Target, a cyclic nucleotide-binding domain protein from an unclassified Synechococcus: MLPPSTLPTPVELFADQQDGDLLTYPTGGLVFRVGDPVDAIYALQRGMVELSTEGEPGKLRYSAGEIFSYEDLAGSRLVHSHDATALTPVEVVRLPKARFVELILRHPTIVLALLERQHSRLREQRLEARHYY

Starting antibody Fv: VH: EVQLQESGPSLVKPSQTLSLTCSVTGDSITSRDWSWIRKFPGNKLEYMGYISYRGSTNYHPSLKSRISITRDTSKNQYYLQLNSVTTEDTATYYCARYEFEYWGQGTSVTVSS VL: DIVLTQSPATLSVTPGDSVSLSCRASQSIGVAVHWYQQKSHESPRLLIKYADERESGIPSRFSGSGSGTDFTLSINSVETEDFGMYFCQQLASDVYTFGGGTKLEIK

A model of the two together, with the target as the first chain:
């Protein structure tokens, strides 16, 4: 039998960082809103978060073991383009942008592997939405 | 692959404490939240509670006075204790990882004199 | 407290039939519903997450729909391996209530 995976979960990685904050949201709670400053990345421990904006037909959903908000950070946006809404009770670890940049510099291969896995799932989700046309 | 296995006694006397172990392989118990669920005769499922990746707990309100969920991270195990059992606690007990995609095989527990 | 009511309690069908199983919540839960199959002497098997997302490895004949209070699990062309119990579960609150189940049995 092969050993267990050595790739950490996003929550394990973020929670080990200084300023990694545990936050909870009730169902219907907003993690952030359109227009809020882009200042953190989130690792989802429990529940489901949906990113949405007025008039957009598709929706992006994130569940336990995933990260969100990194697309706004990667796109160098100053403010969020979507609401992030808890569809269930949610627990996240919030990591400030500066700490995330430091994490990338220290552990670039691990961070890139986690983001690549995440991106592949989101691409599949968008392709499934197109199949409804 | 993530695997969970329950172990413990199959027979417990009324008023005693039921103690069960969930052994986890293929994942670290610090990576997720871990739950106990039971199924009564008559096919009724009841969520009992969880222990979080950091060791905090959340219990179903109807069980809060009798239930304790703990863990040993060095053994990659977590545990259920249910105090003051009655015949109404006779059930099959399951451990499961949040979001309930992985379940143990279940262990049948009878509470009888 | 959120109550989930599943109907019918028992559904008798011939393999090849298509069926729909109902789960009704006592208050709006958005899309926070999972569906499970449980065969005799087996653990519950997650089929559908969040009302309509099929879990990896689940056959395409299973599908879920609904939002708010009314949810449906559909099975197109029931196969002999599909007979057993089906449960819905709400995830809108930390008590994660299950429905009473629907038994799918051979006619």
């Amino acid at each position: 039998m092969l050993p267990p995976s050595t790739l950490p979960t996003p929550v394990e990685l973020f929670a080990d960082q200084q300023d990694g904050d545990l936050l909870t949201y009730p169902t219907g709670g907003l993690v952030f809103r359109v227009g809020d400053p882009v200042d953190a990345i989130y690792a989802l421990q429990r529940g489901m978060v949906e990113l949405s904006t007025e008039g957009e037909p598709g929706k992006l959903r994130y569940s336990a073991g995933e990260i969100f908000s990194y697309e706004d950070l990667a796109g160098s946006r100053l403010v969020h383009s979507h609401d992030a809404t808890a569809l269930t009770p949610v627990e996240v670890v919030r990591l400030p942008k500066a700490r995330f940049v430091e994490l990338i510099l220290r552990h670039p291969t691990i961070v890139l592997a986690l983001l690549e896995r995440q991106h592949s799932r989101l691409r599949e989700q968008r392709l499934e939405a197109r199949h409804y046309y | 692959e993530v695997q969970l296995q329950e172990s413990g006694p199959s027979l417990v006397k009324p008023s005693q404490t039921l103690s069960l172990t969930c052994s986890v392989t293929g994942d670290s118990i610090t990576s997720r939240d871990w739950s106990w669920i039971r199924k009564f005769p008559g096919n009724k499922l009841e969520y009992m509670g969880y222990i979080s990746y950091r060791g905090s707990t959340n219990y179903h309100p109807s069980l809060k006075s009798r239930i304790s969920i703990t863990r040993d991270t060095s053994k990659n195990q977590y545990y259920l204790q249910l105090n003051s059992v009655t015949t109404e606690d006779t059930a099959t007990y399951y451990c499961a990882r949040y979001e309930f995609e992985y379940w143990g095989q279940g262990t049948s527990v009878t509470v009888s004199s | 407290d959120i109550v989930l009511t599943q109907s019918p309690a028992t559904l008798s069908v011939t393999p090849g039939d298509s069926v729909s199983l109902s789960c009704r919540a006592s208050q709006s839960i958005g899309v926070a519903v999972h569906w499970y199959q449980q065969k005799s002497h087996e653990s519950p098997r997650l089929l559908i997450k969040y009302a309509d997302e099929r879990e990896s490895g689940i056959p395409s004949r299973f599908s879920g729909s609904g939002s708010g209070t009314d949810f449906t699990l559909s099975i197109n062309s029931v196969e002999t391996e599909d007979f057993g119990m089906y449960f819905c579960q709400q995830l809108a609150s930390d008590v994660y209530t299950f429905g009473g189940g629907t038994k799918l049995e051979i006619k």

Heavy-chain residues carry H:, light-chain residues carry L:, and unprefixed residues belong to the target. Numbering runs sequentially along each chain, not by an antibody scheme. All structures and outcomes here are computed predictions, untested by experiment.

The site spans the strand residues Q45, R46 and M48 and nearby loops and helix. Initially, H:D33 forms a salt bridge with R46, while H:Y50, H:Y98 and L:Y96 lie against that arginine. H:Y53 covers V11 and Q45, and L:Y50 covers M48 and T88. Each mutant is built on and compared with the reference, the best design so far.

The first mutant combines S to N at position H:28, Y to R at H:50, Y to H at H:53 and L to I at L:91. It is predicted to be severely damaging. The model cannot place it reliably. The tyrosines that covered R46, V11 and Q45 are gone, and an arginine at H:50 may repel R46, though no substitution is isolated.

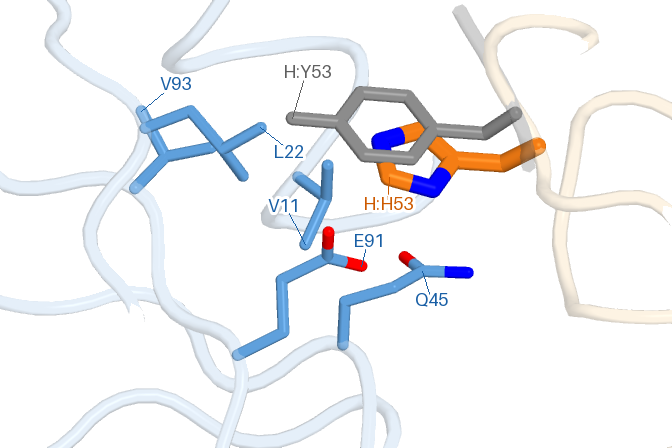
Y to H at H:53 near V11, Q45 and E91, with the old side chain gray, the new one orange and target residues blue. These views use one predicted model apiece and draw its polar contacts as dashes; the text goes by what most predictions agree on, which may be fewer bonds.

Y to H at position H:98 (CDR-H3) with D to E at L:94 (CDR-L3) is predicted to stabilize the complex. The histidine stays against R46 but gives up the tyrosine's contacts with G47 and A64. The longer L:E94 bridges to R46 and rests on P89, which the aspartate only grazed. H:Y50 replaces L:Y96 in hydrogen bonding to R46, H:Y53 bonds to E91, and H:D33 no longer crowds E91. Better charge pairing may explain the gain. This mutant becomes the reference.

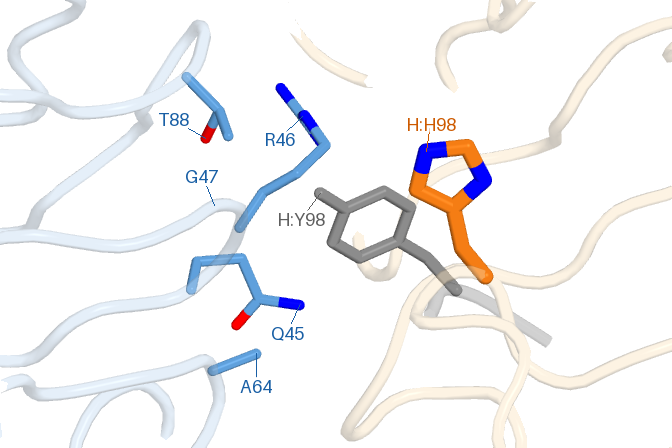
Y to H at H:98, with R46, G47 and A64.

T to Q at position H:30, E to N at L:53, R to K at L:54 and A to M at L:92 are together predicted to destabilize the complex strongly. L:M92 leans on T27 in place of a backbone hydrogen bond, and L:K54 loses a faint contact with E128. Elsewhere, H:E99 leaves A64, L:E94 leaves P89, and H:D33 again approaches the like-charged E91. Small losses may add up, but none clearly explains so large a drop.

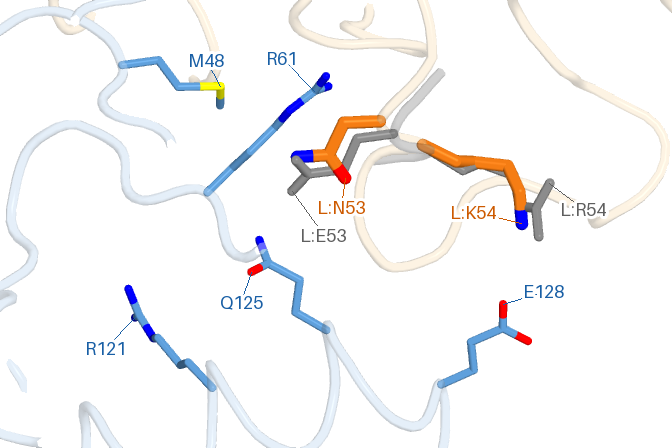
E to N at L:53 and R to K at L:54, with R61, Q125 and E128.

On its own, D to E at position H:33 (CDR-H1) is predicted to be highly damaging. The aspartate's hydrogen bond to Q45 and salt bridge with R46 both disappear. The glutamate sits near the negative E91 instead, and H:Y53 loses its bond to that residue. Charge alone seems insufficient here: the carboxylate also needs the right reach.

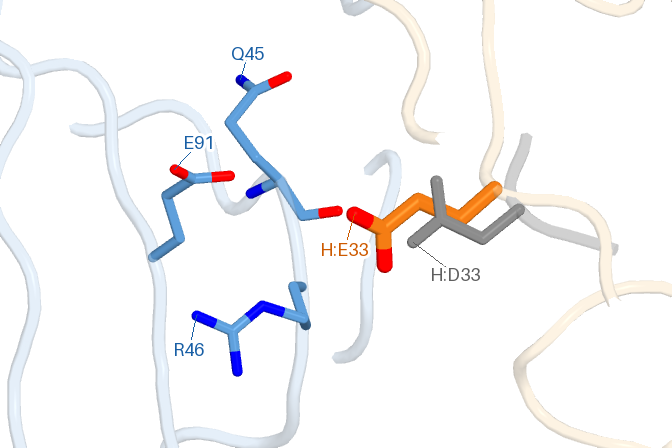
D to E at H:33, with Q45, R46 and E91.

For Y to S at position L:50 (CDR-L2) with L to Y at L:91 (CDR-L3), the prediction is strong destabilization. No dependable binding mode emerges. Serine removes the ring covering M48 and T88, while tyrosine adds bulk where leucine only skimmed T88 and P89. Either could be responsible.

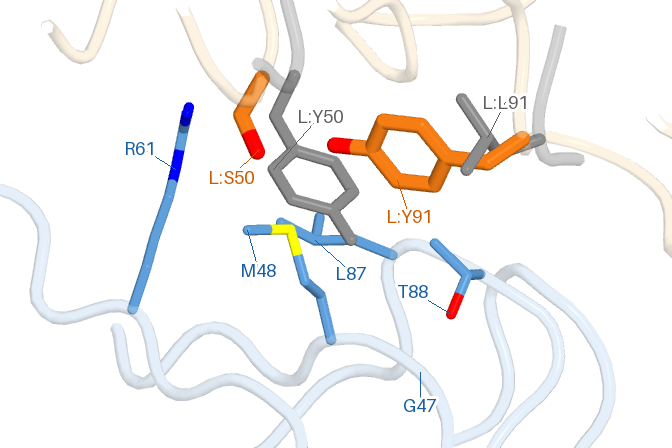
Y to S at L:50 and L to Y at L:91, with M48, R61 and T88.

S to E at position L:56 (CDR-L2) is predicted to be tolerated, with no real change. The serine has no lasting target contact, and the glutamate comes near the like-charged E124. Solvent probably screens the repulsion at this edge of the site. The reference keeps serine.

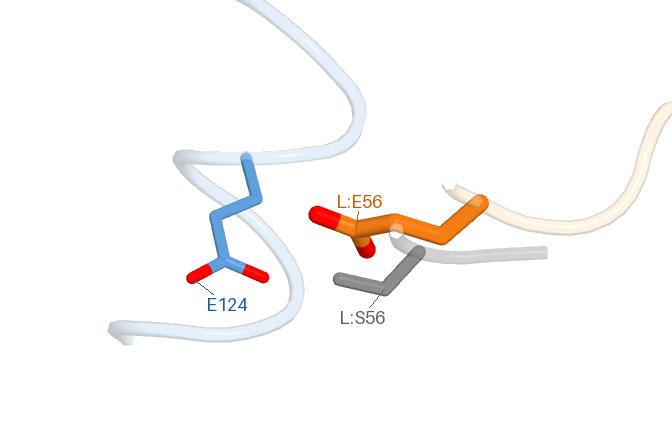
S to E at L:56, with E124.

The next mutant carries D to E at position H:33, E to R at L:53, R to P at L:54 and S to R at L:93. The set is predicted to be very damaging, and its placement is uncertain. The H:33 substitution is already costly alone. The light-chain positions had only marginal contacts, although arginine at L:53 would bring a positive charge near R61.

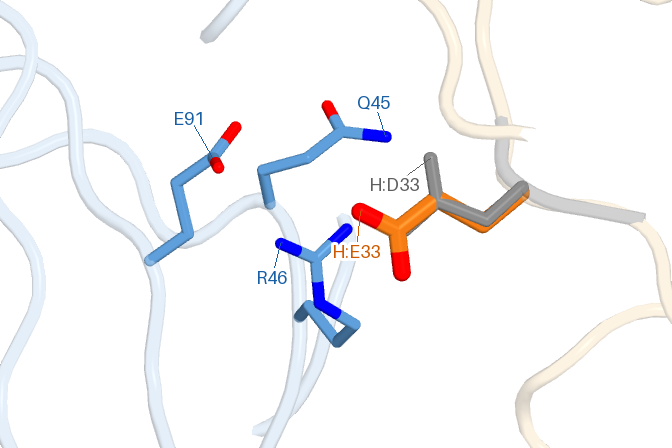
D to E at H:33, overlaid on the reference pose with Q45, R46 and E91.

Pairing E to I at position L:53 with L to H at L:91 is predicted to destabilize the complex greatly. The model settles on no clear arrangement. Isoleucine removes an acid near R61, and histidine puts a polar ring beside T88 and P89. Both original residues touch the target only lightly, so their contacts do not account for the result.

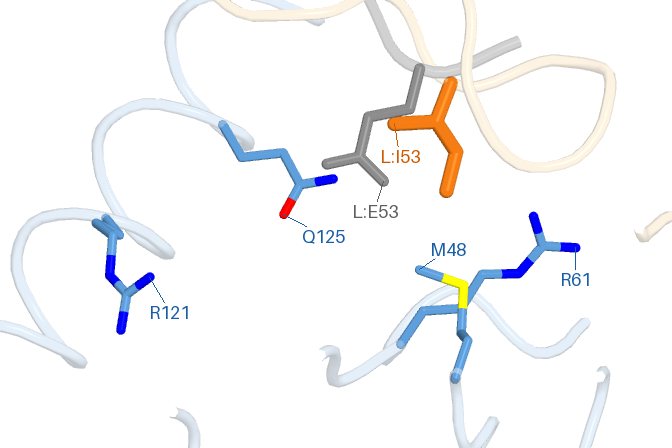
E to I at L:53, with M48, R61 and Q125.

S to T at position H:31, D to S at H:33, Y to W at H:50 and E to L at L:94 are predicted to be heavily damaging as a group. This Fv cannot be positioned with confidence. Both acids paired with R46 are removed, along with the tyrosine hydroxyl that bonds to it, plausibly leaving the arginine short of polar partners.

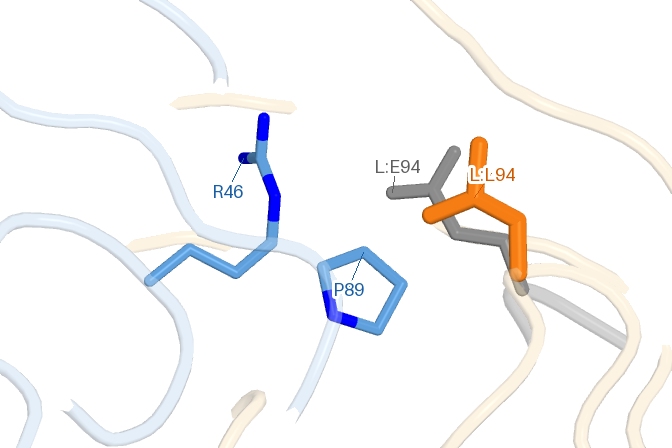
E to L at L:94, overlaid on the reference pose with R46 and P89.

Y to Q at position H:50 (CDR-H2) is predicted to be damaging. Tyrosine both lies against R46 and hydrogen bonds to it, whereas glutamine hardly reaches it. A polar group alone apparently cannot replace a ring that offers the arginine a broad face and a well-placed hydroxyl.

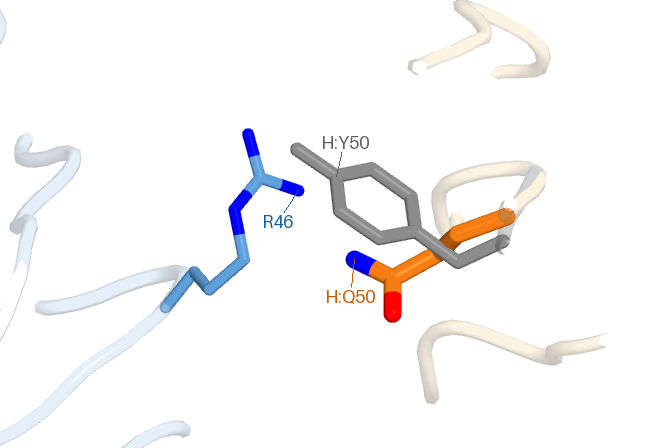
Y to Q at H:50, with R46.

R to W at position H:32 (CDR-H1) is predicted to be advantageous. The arginine only brushed Q45 and A64, while the indole settles against T9, A64 and G65. H:S31 gains a hydrogen bond to E12, although H:E99 loses contact with A64. The broad ring probably buries this patch of small residues better. This mutant is the new reference.

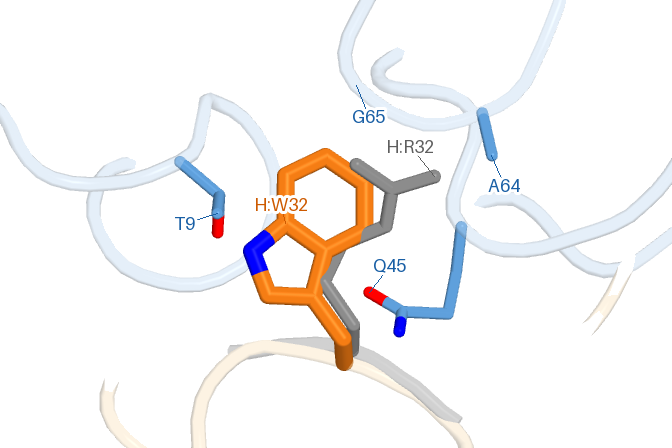
R to W at H:32, with T9, A64 and G65.

Combining S to A at position H:31, Y to F at H:53, D to S at L:52 and L to K at L:91 is predicted to destabilize the complex severely. No trustworthy geometry results. The heavy-chain substitutions remove the hydroxyls bonded to E12 and E91, and serine at L:52 forfeits salt bridges with K59 and R61. These polar losses are likely contributors, as may be the new charge at L:91.

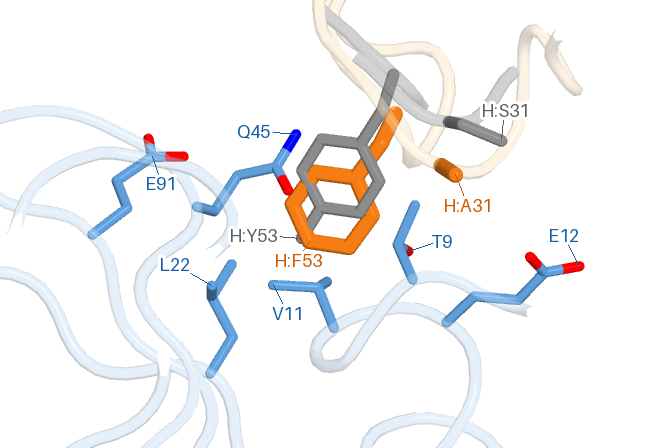
Y to F at H:53 and S to A at H:31, with V11, E12 and E91.

With S to E at position H:31, A to V at L:32, A to G at L:92 and E to S at L:94, the predicted effect is very damaging. The binding mode is unresolved. Glutamate replaces a hydrogen-bond partner of E12 with a like charge. Valine adds bulk near L87 and T88, glycine may loosen the backbone that bonds to T27, and serine offers less surface to P89. Their shares cannot be separated.

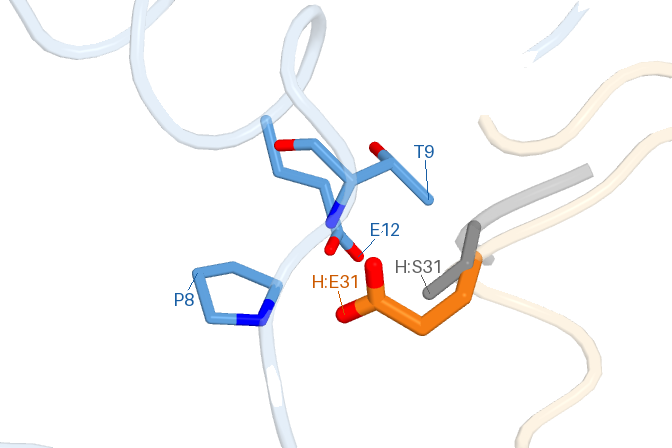
S to E at H:31, overlaid on the reference pose with T9 and E12.

D to K at position H:33 plus S to G at H:52 is predicted to be strongly destabilizing, leaving the Fv without a reliable placement. Lysine puts a positive charge where aspartate paired with R46 and bonded to Q45. This reversal is the likelier cause, since H:S52 only grazes R46.

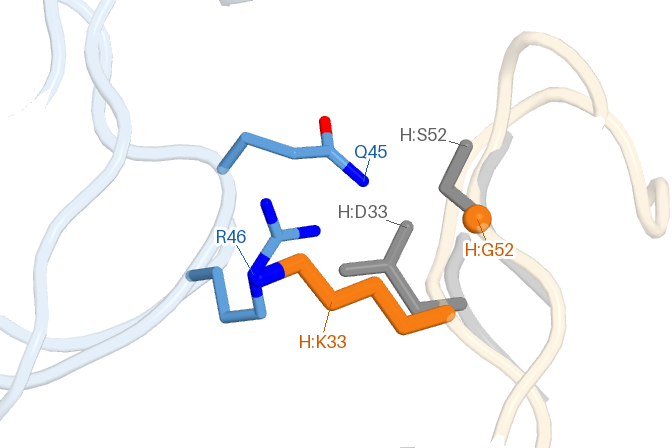
D to K at H:33 and S to G at H:52, overlaid on the reference pose with Q45 and R46.

S to K at position H:31, W to R at H:32, Y to G at L:50 and S to D at L:93 are jointly predicted to be advantageous. H:K31 trades the serine's bond to E12 for contact along T9 and E12, a hydrogen bond to the L7 backbone and a bond from its own backbone to Q45. The restored H:R32 touches A64, without the indole's reach to T9 and G65.

L:G50 gives up M48 and T88 but keeps the backbone bond to R61, so that ring is dispensable in this setting. L:L91 now rests on T88, H:E99 returns to A64, and L:D93 remains marginal near P89. The lysine's reach is an appealing explanation, but it is never tried alone. All four substitutions enter the reference.

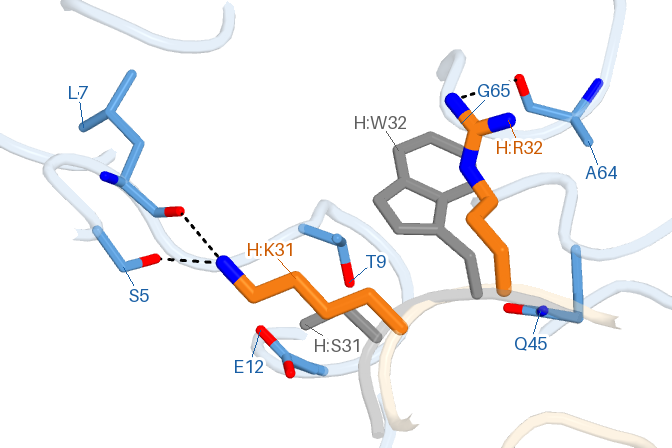
S to K at H:31 and W to R at H:32, with L7, T9, E12 and A64.

R to K at position H:54 (CDR-H2) is predicted to be tolerated, making essentially no difference. Both side chains are positive and only skim L22, so the interface probably changes little. The reference keeps arginine.

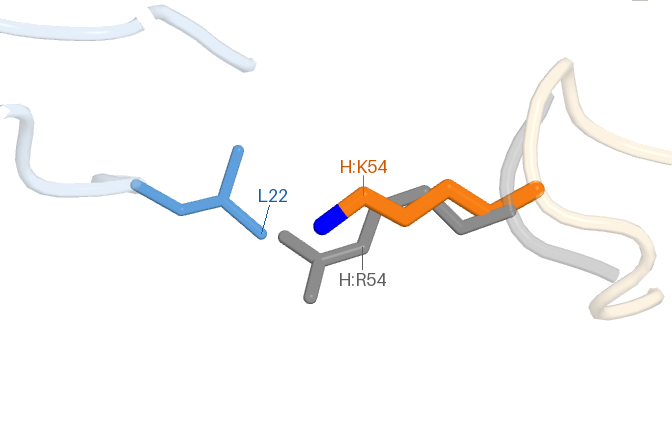
R to K at H:54, with L22.

The best design overall has H:K31, H:H98, L:G50, L:D93 and L:E94 as its differences from the start. It is predicted to form a far more stable complex, with a confidently modelled interface.

Final sequences: VH: EVQLQESGPSLVKPSQTLSLTCSVTGDSITKRDWSWIRKFPGNKLEYMGYISYRGSTNYHPSLKSRISITRDTSKNQYYLQLNSVTTEDTATYYCARHEFEYWGQGTSVTVSS VL: DIVLTQSPATLSVTPGDSVSLSCRASQSIGVAVHWYQQKSHESPRLLIKGADERESGIPSRFSGSGSGTDFTLSINSVETEDFGMYFCQQLADEVYTFGGGTKLEIK

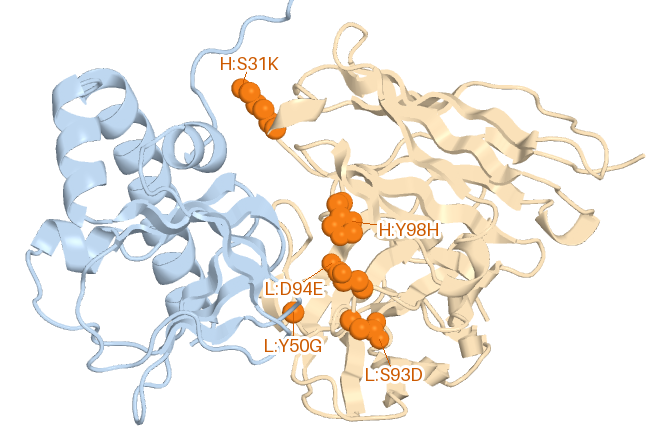
The final complex, with the target pale blue, the binder pale orange and side chains that differ from the start as orange spheres.

The predictions favor a binder organized around Q45 and R46. Single substitutions support a short acid at H:33 and tyrosine at H:50, with H:H98 also flanking the arginine. H:Y53 suits its place by covering V11 and Q45 while bonding to E91. The patch around T9 and A64 accepts either tryptophan at H:32 or, in the best design, lysine at H:31 beside arginine at H:32.

On the light chain, the final model pairs acids at L:52 and L:53 with R61, and L:D52 also with K59. L:K49 covers M48, and the L:49 and L:50 backbones bond to R61. L:V31, L:L91 and L:E94 line L87, T88 and P89, though L:E94 no longer bridges to R46.

The predictions argue against lengthening or reversing the charge of H:D33, removing the H:Y50 ring, or placing like charges opposite E12 and R46. Every mutant that replaces L:L91 also fares badly, but always with other substitutions, so keeping that leucine is a precaution.